The target was the ferredoxin subunit of a bifunctional 3-phenylpropionate/cinnamic acid dioxygenase from Pseudonocardiaceae: MIRLCSVDDIPAGEGLRVLAPTPLAVFQVEGEVFVIDDACSHQAASLSDGYLEGCWVECPLHEAFFSLRTGEPSGPPAKKPVRTYPAMVSDGAVYAEITVDAGVAAVDQVAVA

The starting binder was an antibody Fv with heavy and light variable domains: VH: QVQLQESGPGLVKPSETLSLTCTVSGFSPNSYSVHWVRQAPGKGLEWLGVIFRTASTSYNTPFTSRLTISVDTSKNQFSLKLSSVTAADTAVYYCARSFQSRFDHWGQGTLVTVSS VL: EIVLTQSPDFQSVTPKEKVTITCRASQSVLRNLHWYQQKPDQSPKLLIKHASTLDSGIPSRFSGSGSGTDFTLTINSLEAEDAATYYCQQGFSYPWTFGQGTKLEIK

The two are predicted to dock like this:
């Protein structure tokens, strides 16, 4: 588990962008925390800037929604899920399981918080 | 203030291409998505498609082979082209701006009649 | 594609009475359901956004409620100028869709 941020750093009603090692978006909805990839497409739209509605976040470029729980899109034009990461809160901080999958290497990590 | 204004020919012959322009003011075309919606006489609203801030598009399924939406940001203009029209394409055509998945501003609409 | 079904299609109403219009979605749209008013020969006008929030300048006699699949537009004490066709619209999933419309007339 990697420490991403303090819970208090998460803005109300939007996400917090954290580099670990790729850009991640951290959300808090009704006391529950969520961690997903920050990119909604290869065009680098930032989901941490997206409109939140319940446990769904809008991509600012396409007005398409992604589930914070599953990463699944609400429909086209988005076709691929956004990757989600198991997350928890411990001692006021957000931790997430950042697994090294195919094509992802843990090189330089920069936490933005 | 945000304004959208549709323009184009009111009469188009069957099998030809319907071509409309939406001129906008009060916002930059690269800052919002613009949609086309039509309404056949006495009928409901039908969503045709959208052009996103990135200039990519998404079209309603029945129109994917006939519809082209484009933008000229230097002229503050959006364009709709619908090829191979029939009488079923007779409608009032609207352009509309979206924000947070709703239409916050509409043009006045322009009637296009498809007739021999 | 998410189908929105409004009820009723048509209603003739006495002024000052309460009017209720429903919109049912074929699958959940969360609260991403918006209501428009369209008067004859006019463009649609946004009334209610995100199920229940009145747009700026809309009279307080209009209200909206619901989430998921079942939504209601209420006009509390109908005025003559409220004679129009009302549409619901979802923006949760493309293609965006409208309900078939509900036409209100004054008796």
């Amino acid at each position: 588990m990697i420490r991403l941020c303090s819970v208090d750093d998460i803005p109300a009603g939007e996400g917090l962008r954290v580099l670990a090692p790729t850009p991640l978006a951290v959300f808090q909805v009704e006391g529950e925390v969520f961690v997903i990839d920050d990119a909604c497409s290869h065009q680098a739209a930032s989901l941490s800037d997206g409109y939140l509605e319940g446990c769904w976040v809008e991509c600012p470029l396409h007005e398409a929604f992604f589930s914070l729980r599953t990463g699944e899109p609400s429909g086209p034009p988005a076709k691929k899920p956004v990757r989600t990461y198991p997350a928890m809160v411990s001692d006021g901080a957000v931790y997430a399981e950042i697994t090294v999958d195919a094509g992802v290497a843990a090189v330089d990590q920069v936490a933005v918080a | 203030q945000v304004q959208l204004q549709e323009s184009g020919p009111g009469l188009v012959k069957p099998s030809e291409t319907l071509s409309l322009t939406c001129t906008v003011s009060g916002f930059s075309p690269n800052s919002y998505s613009v949609h086309w919606v039509r309404q056949a006489p006495g009928k409901g609203l039908e969503w045709l498609g959208v052009i996103f801030r990135t200039a990519s598009t998404s079209y309603n399924t029945p129109f994917t082979s006939r519809l082209t939406i484009s933008v000229d940001t230097s002229k503050n203009q959006f364009s709709l082209k619908l090829s191979s029209v029939t009488a079923a394409d007779t409608a009032v055509y609207y352009c509309a701006r979206s924000f947070q998945s709703r239409f916050d501003h509409w043009g006045q609409g322009t009637l296009v009649t498809v007739s021999s | 594609e998410i189908v929105l079904t409004q009820s009723p299609d048509f209603q003739s109403v006495t002024p000052k009475e309460k009017v209720t219009i429903t919109c049912r979605a074929s699958q959940s749209v969360l609260r991403n359901l918006h209501w428009y008013q369209q008067k004859p020969d006019q463009s649609p006008k946004l009334l209610i956004k995100h199920a229940s929030t009145l747009d700026s300048g809309i009279p307080s006699r209009f209200s909206g409620s619901g989430s998921g699949t079942d939504f209601t537009l209420t006009i509390n004490s109908l005025e003559a100028e409220d004679a129009a066709t009302y549409y619901c619209q979802q923006g949760f999933s493309y293609p965006w869709t409208f309900g078939q419309g509900t036409k209100l007339e004054i008796k």

Residues are numbered sequentially along each chain, not by an antibody scheme. All structures and effects described here were predicted by computation, and none was tested in an experiment.

The site combined acidic side chains with exposed nonpolar surface. Target strands contributed Trp56, Glu58, Glu63 and Phe65, while loops supplied Tyr51, Glu53, Leu61, His62, Ser74, Pro76 and Pro77. In the starting model, heavy CDR-H3 reached the two strand glutamates, CDR-H2 covered target Leu61 and His62, and the light chain extended from target Tyr51 across the aromatic residues to the proline pair. Each variant carried one mutation and was compared with the baseline, the best design up to that point.

The first variant changed light tryptophan 96 to phenylalanine in CDR-L3, where the indole rested against target Glu63. This was predicted to destabilize the complex severely. The binder could not be placed reliably, so the new contacts were unknown, but the smaller ring may have left the space beside the glutamate poorly filled.

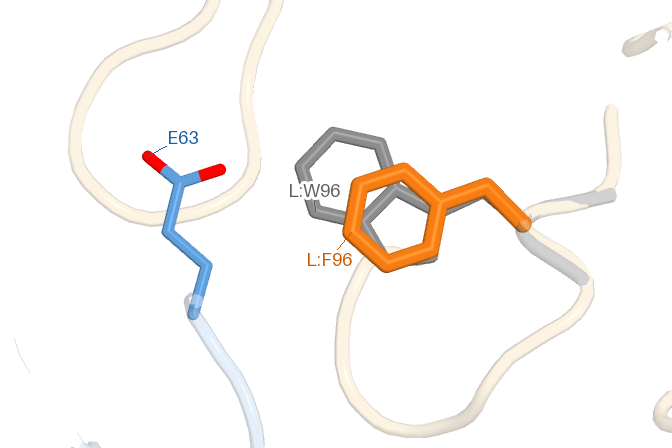
Light tryptophan 96 to phenylalanine, with the old side chain in gray, the new one in orange and target Glu63 in blue. These views use one predicted model apiece and draw its polar contacts as dashes; the discussion ignores those that don't recur across predictions.

Light tyrosine 94 to arginine, also in CDR-L3, replaced a residue that hydrogen-bonded to the backbone of target His62 and lay against Pro76 and Pro77. Predicted stability was essentially unchanged, and tyrosine was kept. Arginine retained the His62 bond and the Pro77 contact and reached the backbone of target Glu63, a residue that also gained a bond from heavy His35. Losses probably offset these gains: position 94 left Pro76, heavy Phe52 left Pro77, and the heavy Gln100 backbone released Glu63.

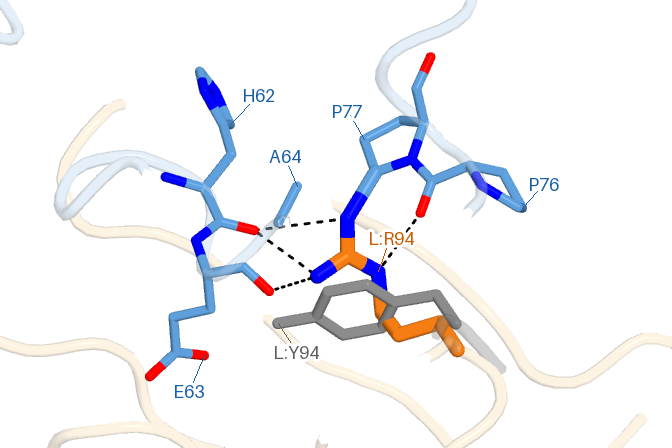
Light tyrosine 94 to arginine, with target His62, Glu63, Pro76 and Pro77.

In CDR-H1, heavy serine 33 to asparagine lengthened a side chain that only grazed target Leu61 and Glu63. The mutation was predicted to stabilize the complex and entered the baseline. Asparagine hydrogen-bonded to Glu63 and to the Leu61 backbone. Further bonds appeared from the heavy Phe99 backbone to Glu63 and from heavy Ser101 to the Glu63 backbone. The amide apparently spanned a gap that serine could not, and may have helped seat CDR-H3 around the glutamate.

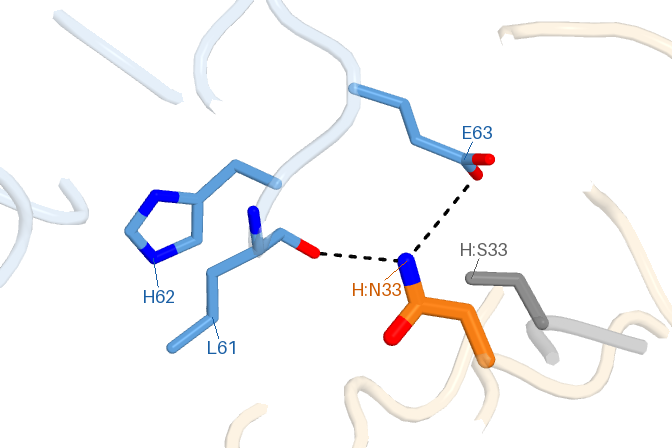
Heavy serine 33 to asparagine, with target Leu61, His62 and Glu63.

Heavy asparagine 33 to glutamine then added a methylene to the residue bridging target Leu61 and Glu63. The complex was predicted to be destabilized, so asparagine stayed. Glutamine still bonded to Glu63 and leaned against it, but missed the Leu61 backbone. Heavy Thr54 also lost contact with Leu61, and the heavy Phe99 backbone lost its Glu63 bond. With the functional group unchanged, excess length was the likely cause.

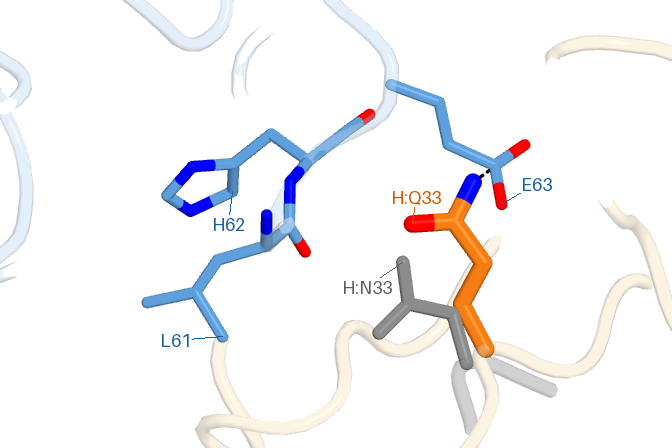
Heavy asparagine 33 to glutamine, beside target Leu61, His62 and Glu63.

Light tyrosine 94 to phenylalanine removed the hydroxyl from a residue that, in this baseline, bonded to the target His62 backbone and touched Pro77. This was predicted to destabilize the complex. The ring contacted both target prolines, but the His62 bond was gone, as was the bond from heavy Ser101 to the target Glu63 backbone. Nonpolar contact alone seemed unable to replace the polar anchor.

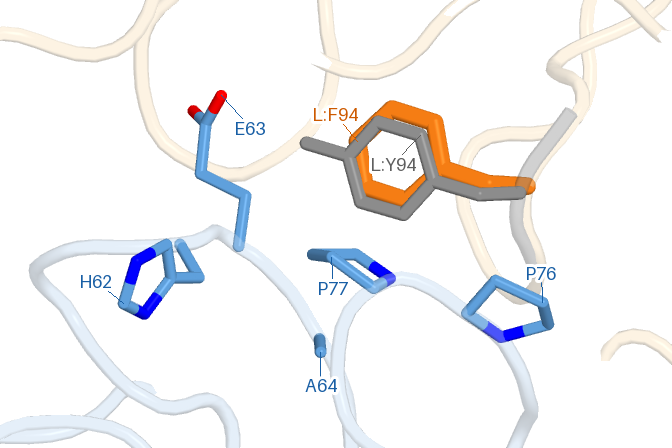
Light tyrosine 94 to phenylalanine, with target His62, Glu63, Pro76 and Pro77.

Heavy serine 58 to leucine altered a CDR-H2 position that scarcely reached target Pro77. A large stabilization of the complex was predicted, and the leucine was carried forward. It settled against target Pro76, with no other contacts changing. Proline rings offer a nonpolar face, which the longer aliphatic side chain probably buried better than a short hydroxyl-bearing one could.

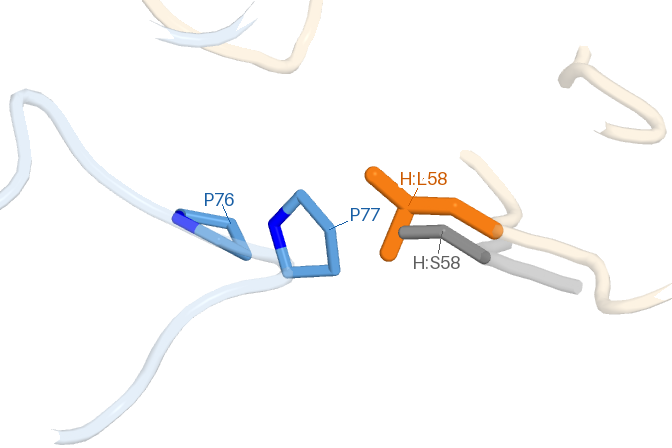
Heavy serine 58 to leucine, beside target Pro76 and Pro77.

In CDR-L1, light asparagine 32 to glutamate replaced a residue that touched target Phe65 and bonded through its own backbone to target Glu53. The change was predicted to destabilize the complex. The Phe65 contact survived, but the new carboxylate sat close to that of Glu53, suggesting charge repulsion. The backbone bonds from light residues 31 and 32 to Glu53 were lost, along with the bond from heavy Ser101 to target Glu58.

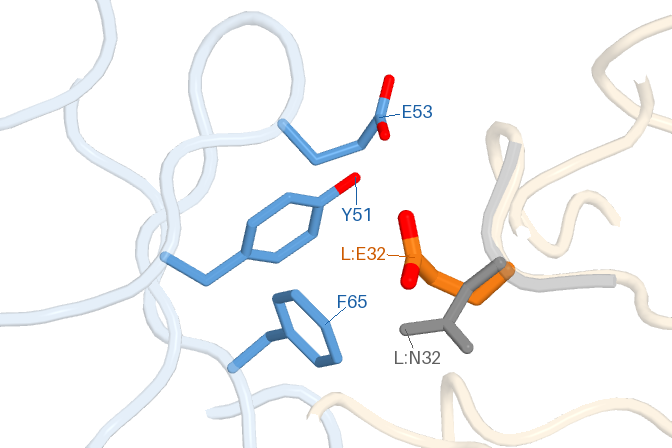
Light asparagine 32 to glutamate, with target Tyr51, Glu53 and Phe65.

Light asparagine 32 to valine started from the same contacts with target Glu53 and Phe65. Valine was predicted to stabilize the complex and joined the baseline. It kept the Phe65 contact, although the backbones of light residues 31 and 32 again no longer bonded to Glu53. No added contact explained the gain; a small nonpolar side chain may simply have suited the phenyl ring better than a polar or charged one.

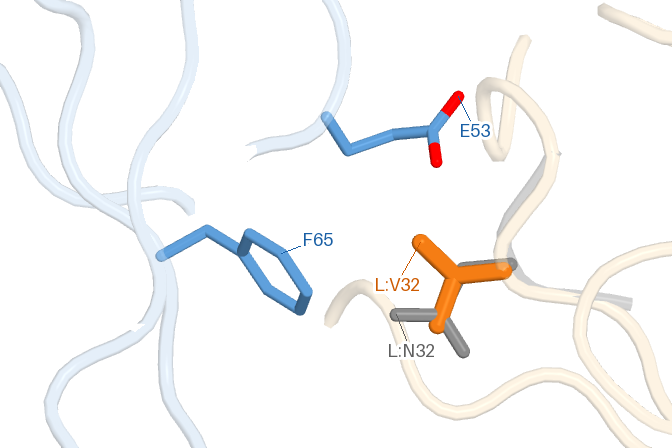
Light asparagine 32 to valine, with target Glu53 and Phe65.

At the neighboring position, light arginine 31 to lysine exchanged a side chain that lay along target Glu53 and formed a salt bridge with it. Predicted stability hardly moved, and arginine remained. Lysine touched Glu53 without making the salt bridge, which suggested that this ion pair contributed little overall.

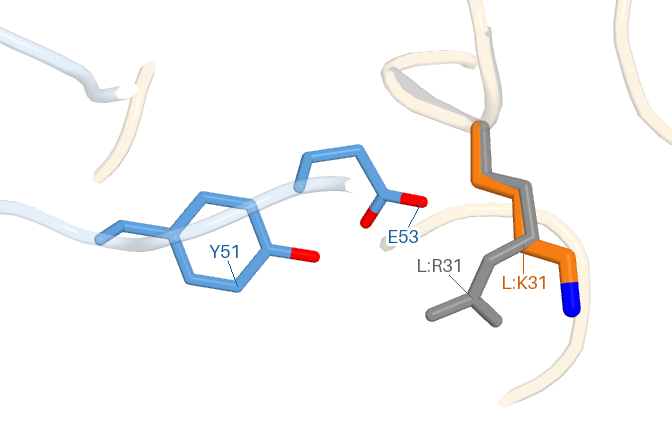
Light arginine 31 to lysine, near target Tyr51 and Glu53.

Heavy glutamine 100 to tyrosine changed a CDR-H3 residue that contacted target Tyr51 and used its backbone to bond to target Glu63. The mutation was predicted neither to stabilize nor to destabilize the complex, and was not retained. Tyrosine made the same interactions, its ring apparently adding nothing useful against Tyr51.

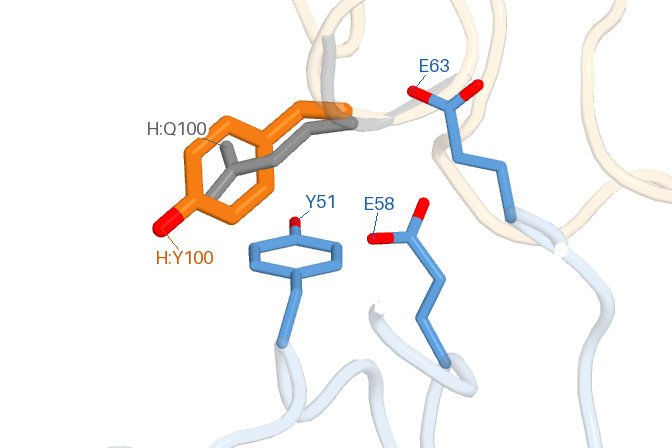
Heavy glutamine 100 to tyrosine, with target Tyr51, Glu58 and Glu63.

Light glycine 91 to tyrosine placed a ring at a CDR-L3 position that had only marginal contact with target Glu63 and Phe65. The predicted effect was destabilizing. Tyrosine met Phe65, light Val32 reached target Glu53, and light Tyr94 reached target Ala64. However, the heavy Phe99 backbone lost its bond to Glu63, and heavy Ser101 lost its bond to the Glu63 backbone. The extra bulk seemed to gain packing at the expense of more valuable hydrogen bonds.

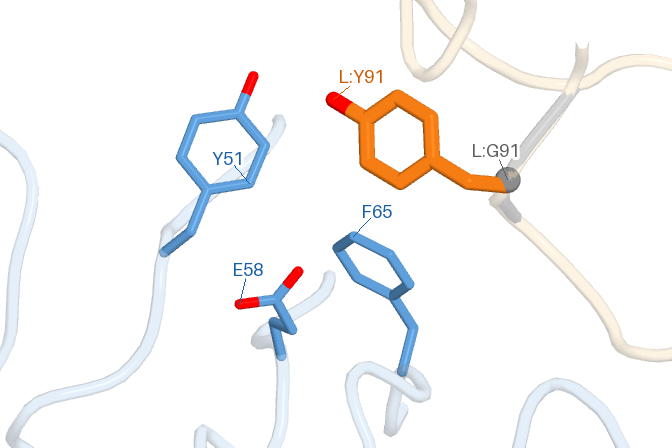
Light glycine 91 to tyrosine, with target Tyr51, Glu58 and Phe65.

In CDR-L2, light histidine 50 to aspartate replaced a ring that rested on target Tyr51. This was predicted to destabilize the complex. The shorter aspartate hardly reached the tyrosine, so lost packing was the simplest explanation, although a negative charge may also have been unfavorable at this acidic site.

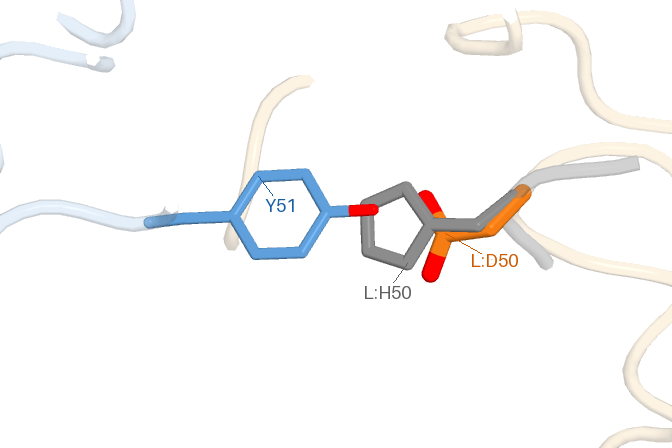
Light histidine 50 to aspartate, beside target Tyr51.

Heavy phenylalanine 99 to tyrosine added a hydroxyl to a CDR-H3 residue that engaged target Glu63 through its backbone. The complex was predicted to be about as stable as before, and the baseline stood. The backbone bond persisted, and the hydroxyl found no partner on the target, which probably accounted for the neutral result.

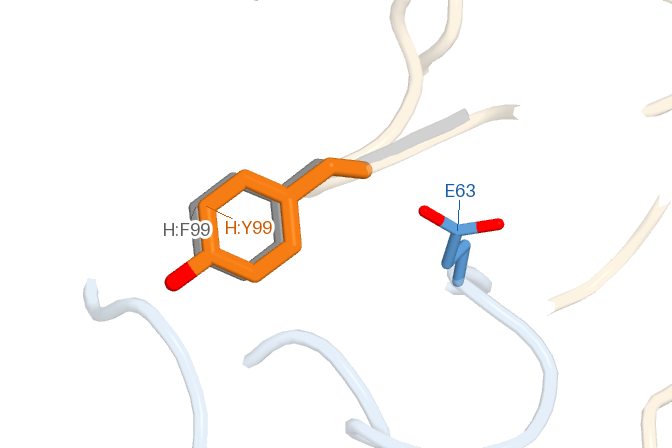
Heavy phenylalanine 99 to tyrosine, near target Glu63.

Light tyrosine 94 to tryptophan enlarged the residue that bonded to the target His62 backbone and covered Pro76 and Pro77. Strong destabilization of the complex was predicted. Tryptophan preserved those contacts, and the heavy Ser101 backbone gained a bond to target Glu58. Yet heavy Phe52 and Leu58 lost their contacts with the prolines, and Ser101 lost its bond to the target Glu63 backbone. The indole probably kept its own interactions while crowding out its heavy-chain neighbors.

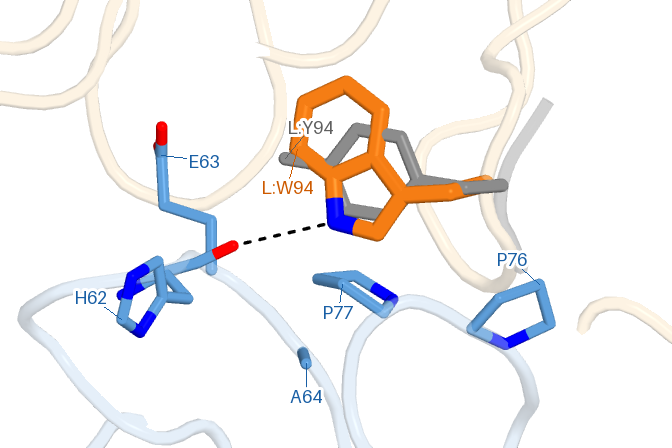
Light tyrosine 94 to tryptophan, with target His62, Glu63, Pro76 and Pro77.

Heavy serine 101 to tyrosine changed a CDR-H3 residue that hydrogen-bonded to target Glu58 and to both the side chain and backbone of target Glu63. It was predicted to destabilize the complex greatly. No dependable binding geometry emerged; plausibly, the ring could not fit where the small serine had made its bonds.

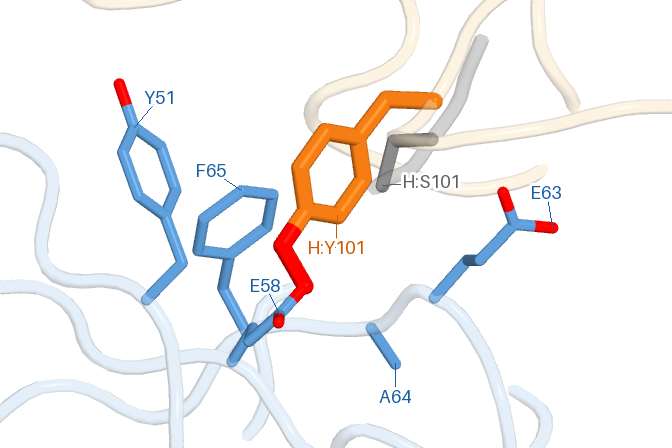
Heavy serine 101 to tyrosine, with target Tyr51, Glu58, Glu63 and Phe65.

Heavy glutamine 100 to glycine removed the side chain from the residue that touched target Tyr51 and made a backbone bond to target Glu63. No appreciable change in stability was predicted, and glutamine was kept. Glycine gave up the Tyr51 contact but maintained the bond, while light Tyr94 gained contact with target Ala64. Together with the tyrosine variant, this suggested that position 100 acted mainly through its backbone.

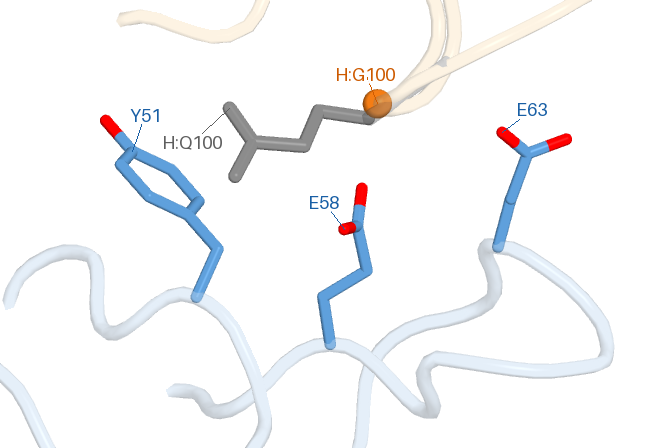
Heavy glutamine 100 to glycine, with target Tyr51, Glu58 and Glu63.

Heavy serine 101 to lysine introduced a positive charge at the position bonded to target Glu58 and Glu63. The mutation was predicted to destabilize the complex severely, and the bound arrangement was too uncertain for contacts to be assigned. As with tyrosine, size was the likely problem, and a complementary charge did not appear to compensate.

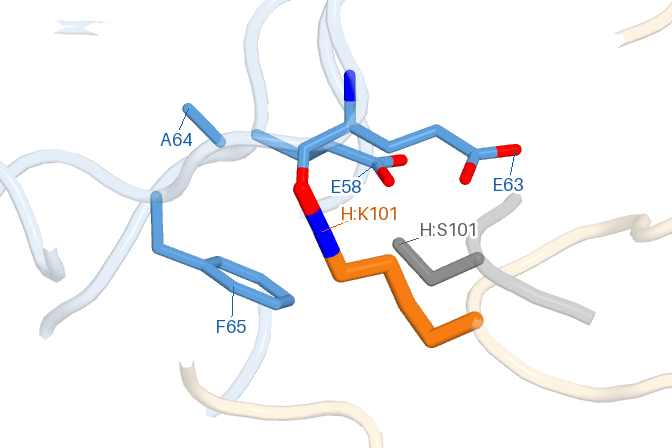
Heavy serine 101 to lysine, with target Glu58, Glu63, Ala64 and Phe65.

Light phenylalanine 92 to serine replaced a CDR-L3 residue that nestled against target Trp56, Phe65 and Ser74 and bonded to Ser74 through its backbone. A large destabilization of the complex was predicted. Only the backbone bond remained, and light Tyr94 lost contact with target Pro76. The phenyl ring probably both covered the aromatic patch and helped position the loop.

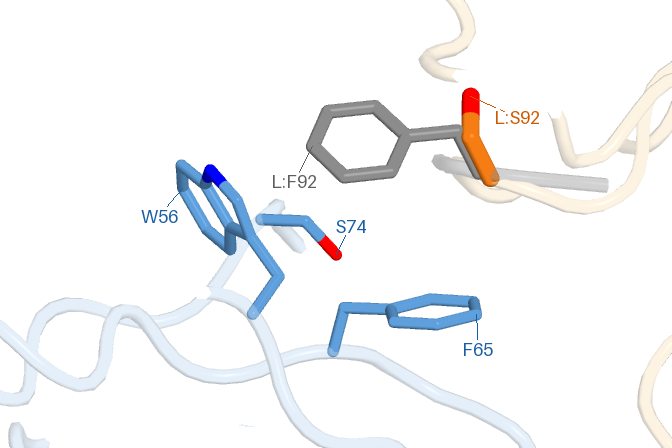
Light phenylalanine 92 to serine, with target Trp56, Phe65 and Ser74.

The best design combined heavy serine 33 to asparagine, heavy serine 58 to leucine and light asparagine 32 to valine. Its complex was predicted to be far more stable than the starting one, and its interface was modelled with confidence.

Its sequence was: VH: QVQLQESGPGLVKPSETLSLTCTVSGFSPNSYNVHWVRQAPGKGLEWLGVIFRTASTLYNTPFTSRLTISVDTSKNQFSLKLSSVTAADTAVYYCARSFQSRFDHWGQGTLVTVSS VL: EIVLTQSPDFQSVTPKEKVTITCRASQSVLRVLHWYQQKPDQSPKLLIKHASTLDSGIPSRFSGSGSGTDFTLTINSLEAEDAATYYCQQGFSYPWTFGQGTKLEIK

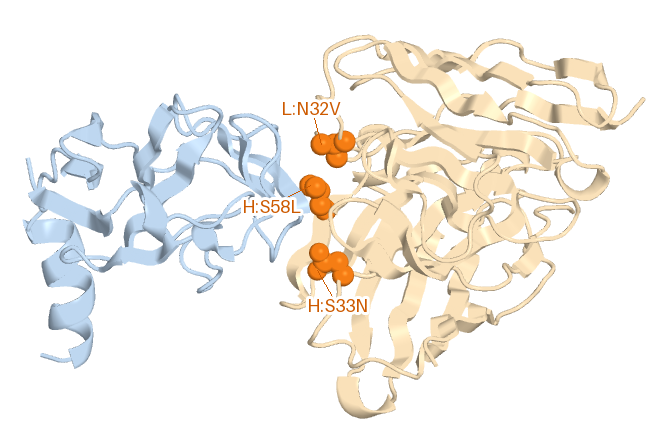
The whole final complex, with the target in pale blue, the binder in pale orange and the side chains that differ from the start as orange spheres.

Overall, the predictions favored a close-fitting set of hydrogen bonds around target Glu63, supplied by short, neutral polar residues at heavy Asn33, Ser98 and Ser101 and by the CDR-H3 backbone, with light Trp96 alongside. Around this center they favored rings and nonpolar side chains matched to the target's own: light Phe92 and Val32 at the Trp56 and Phe65 patch, light His50 at Tyr51, and heavy Leu58 at Pro76. Light position 94 did best with a side chain that could bond to the target His62 backbone without excessive ring bulk, as tyrosine and arginine did. Heavy positions 99 and 100 and light position 31 tolerated the mutations tried.

The predictions disfavored larger side chains at heavy 101 and light 91, extension beyond asparagine at heavy 33, smaller ones at light 92 and 96, and acidic residues at light 32 and 50. Despite the acidity of the site, added positive charge brought no predicted gain where it was tried, and new contacts appeared to help only when they left the bonds around target Glu63 intact.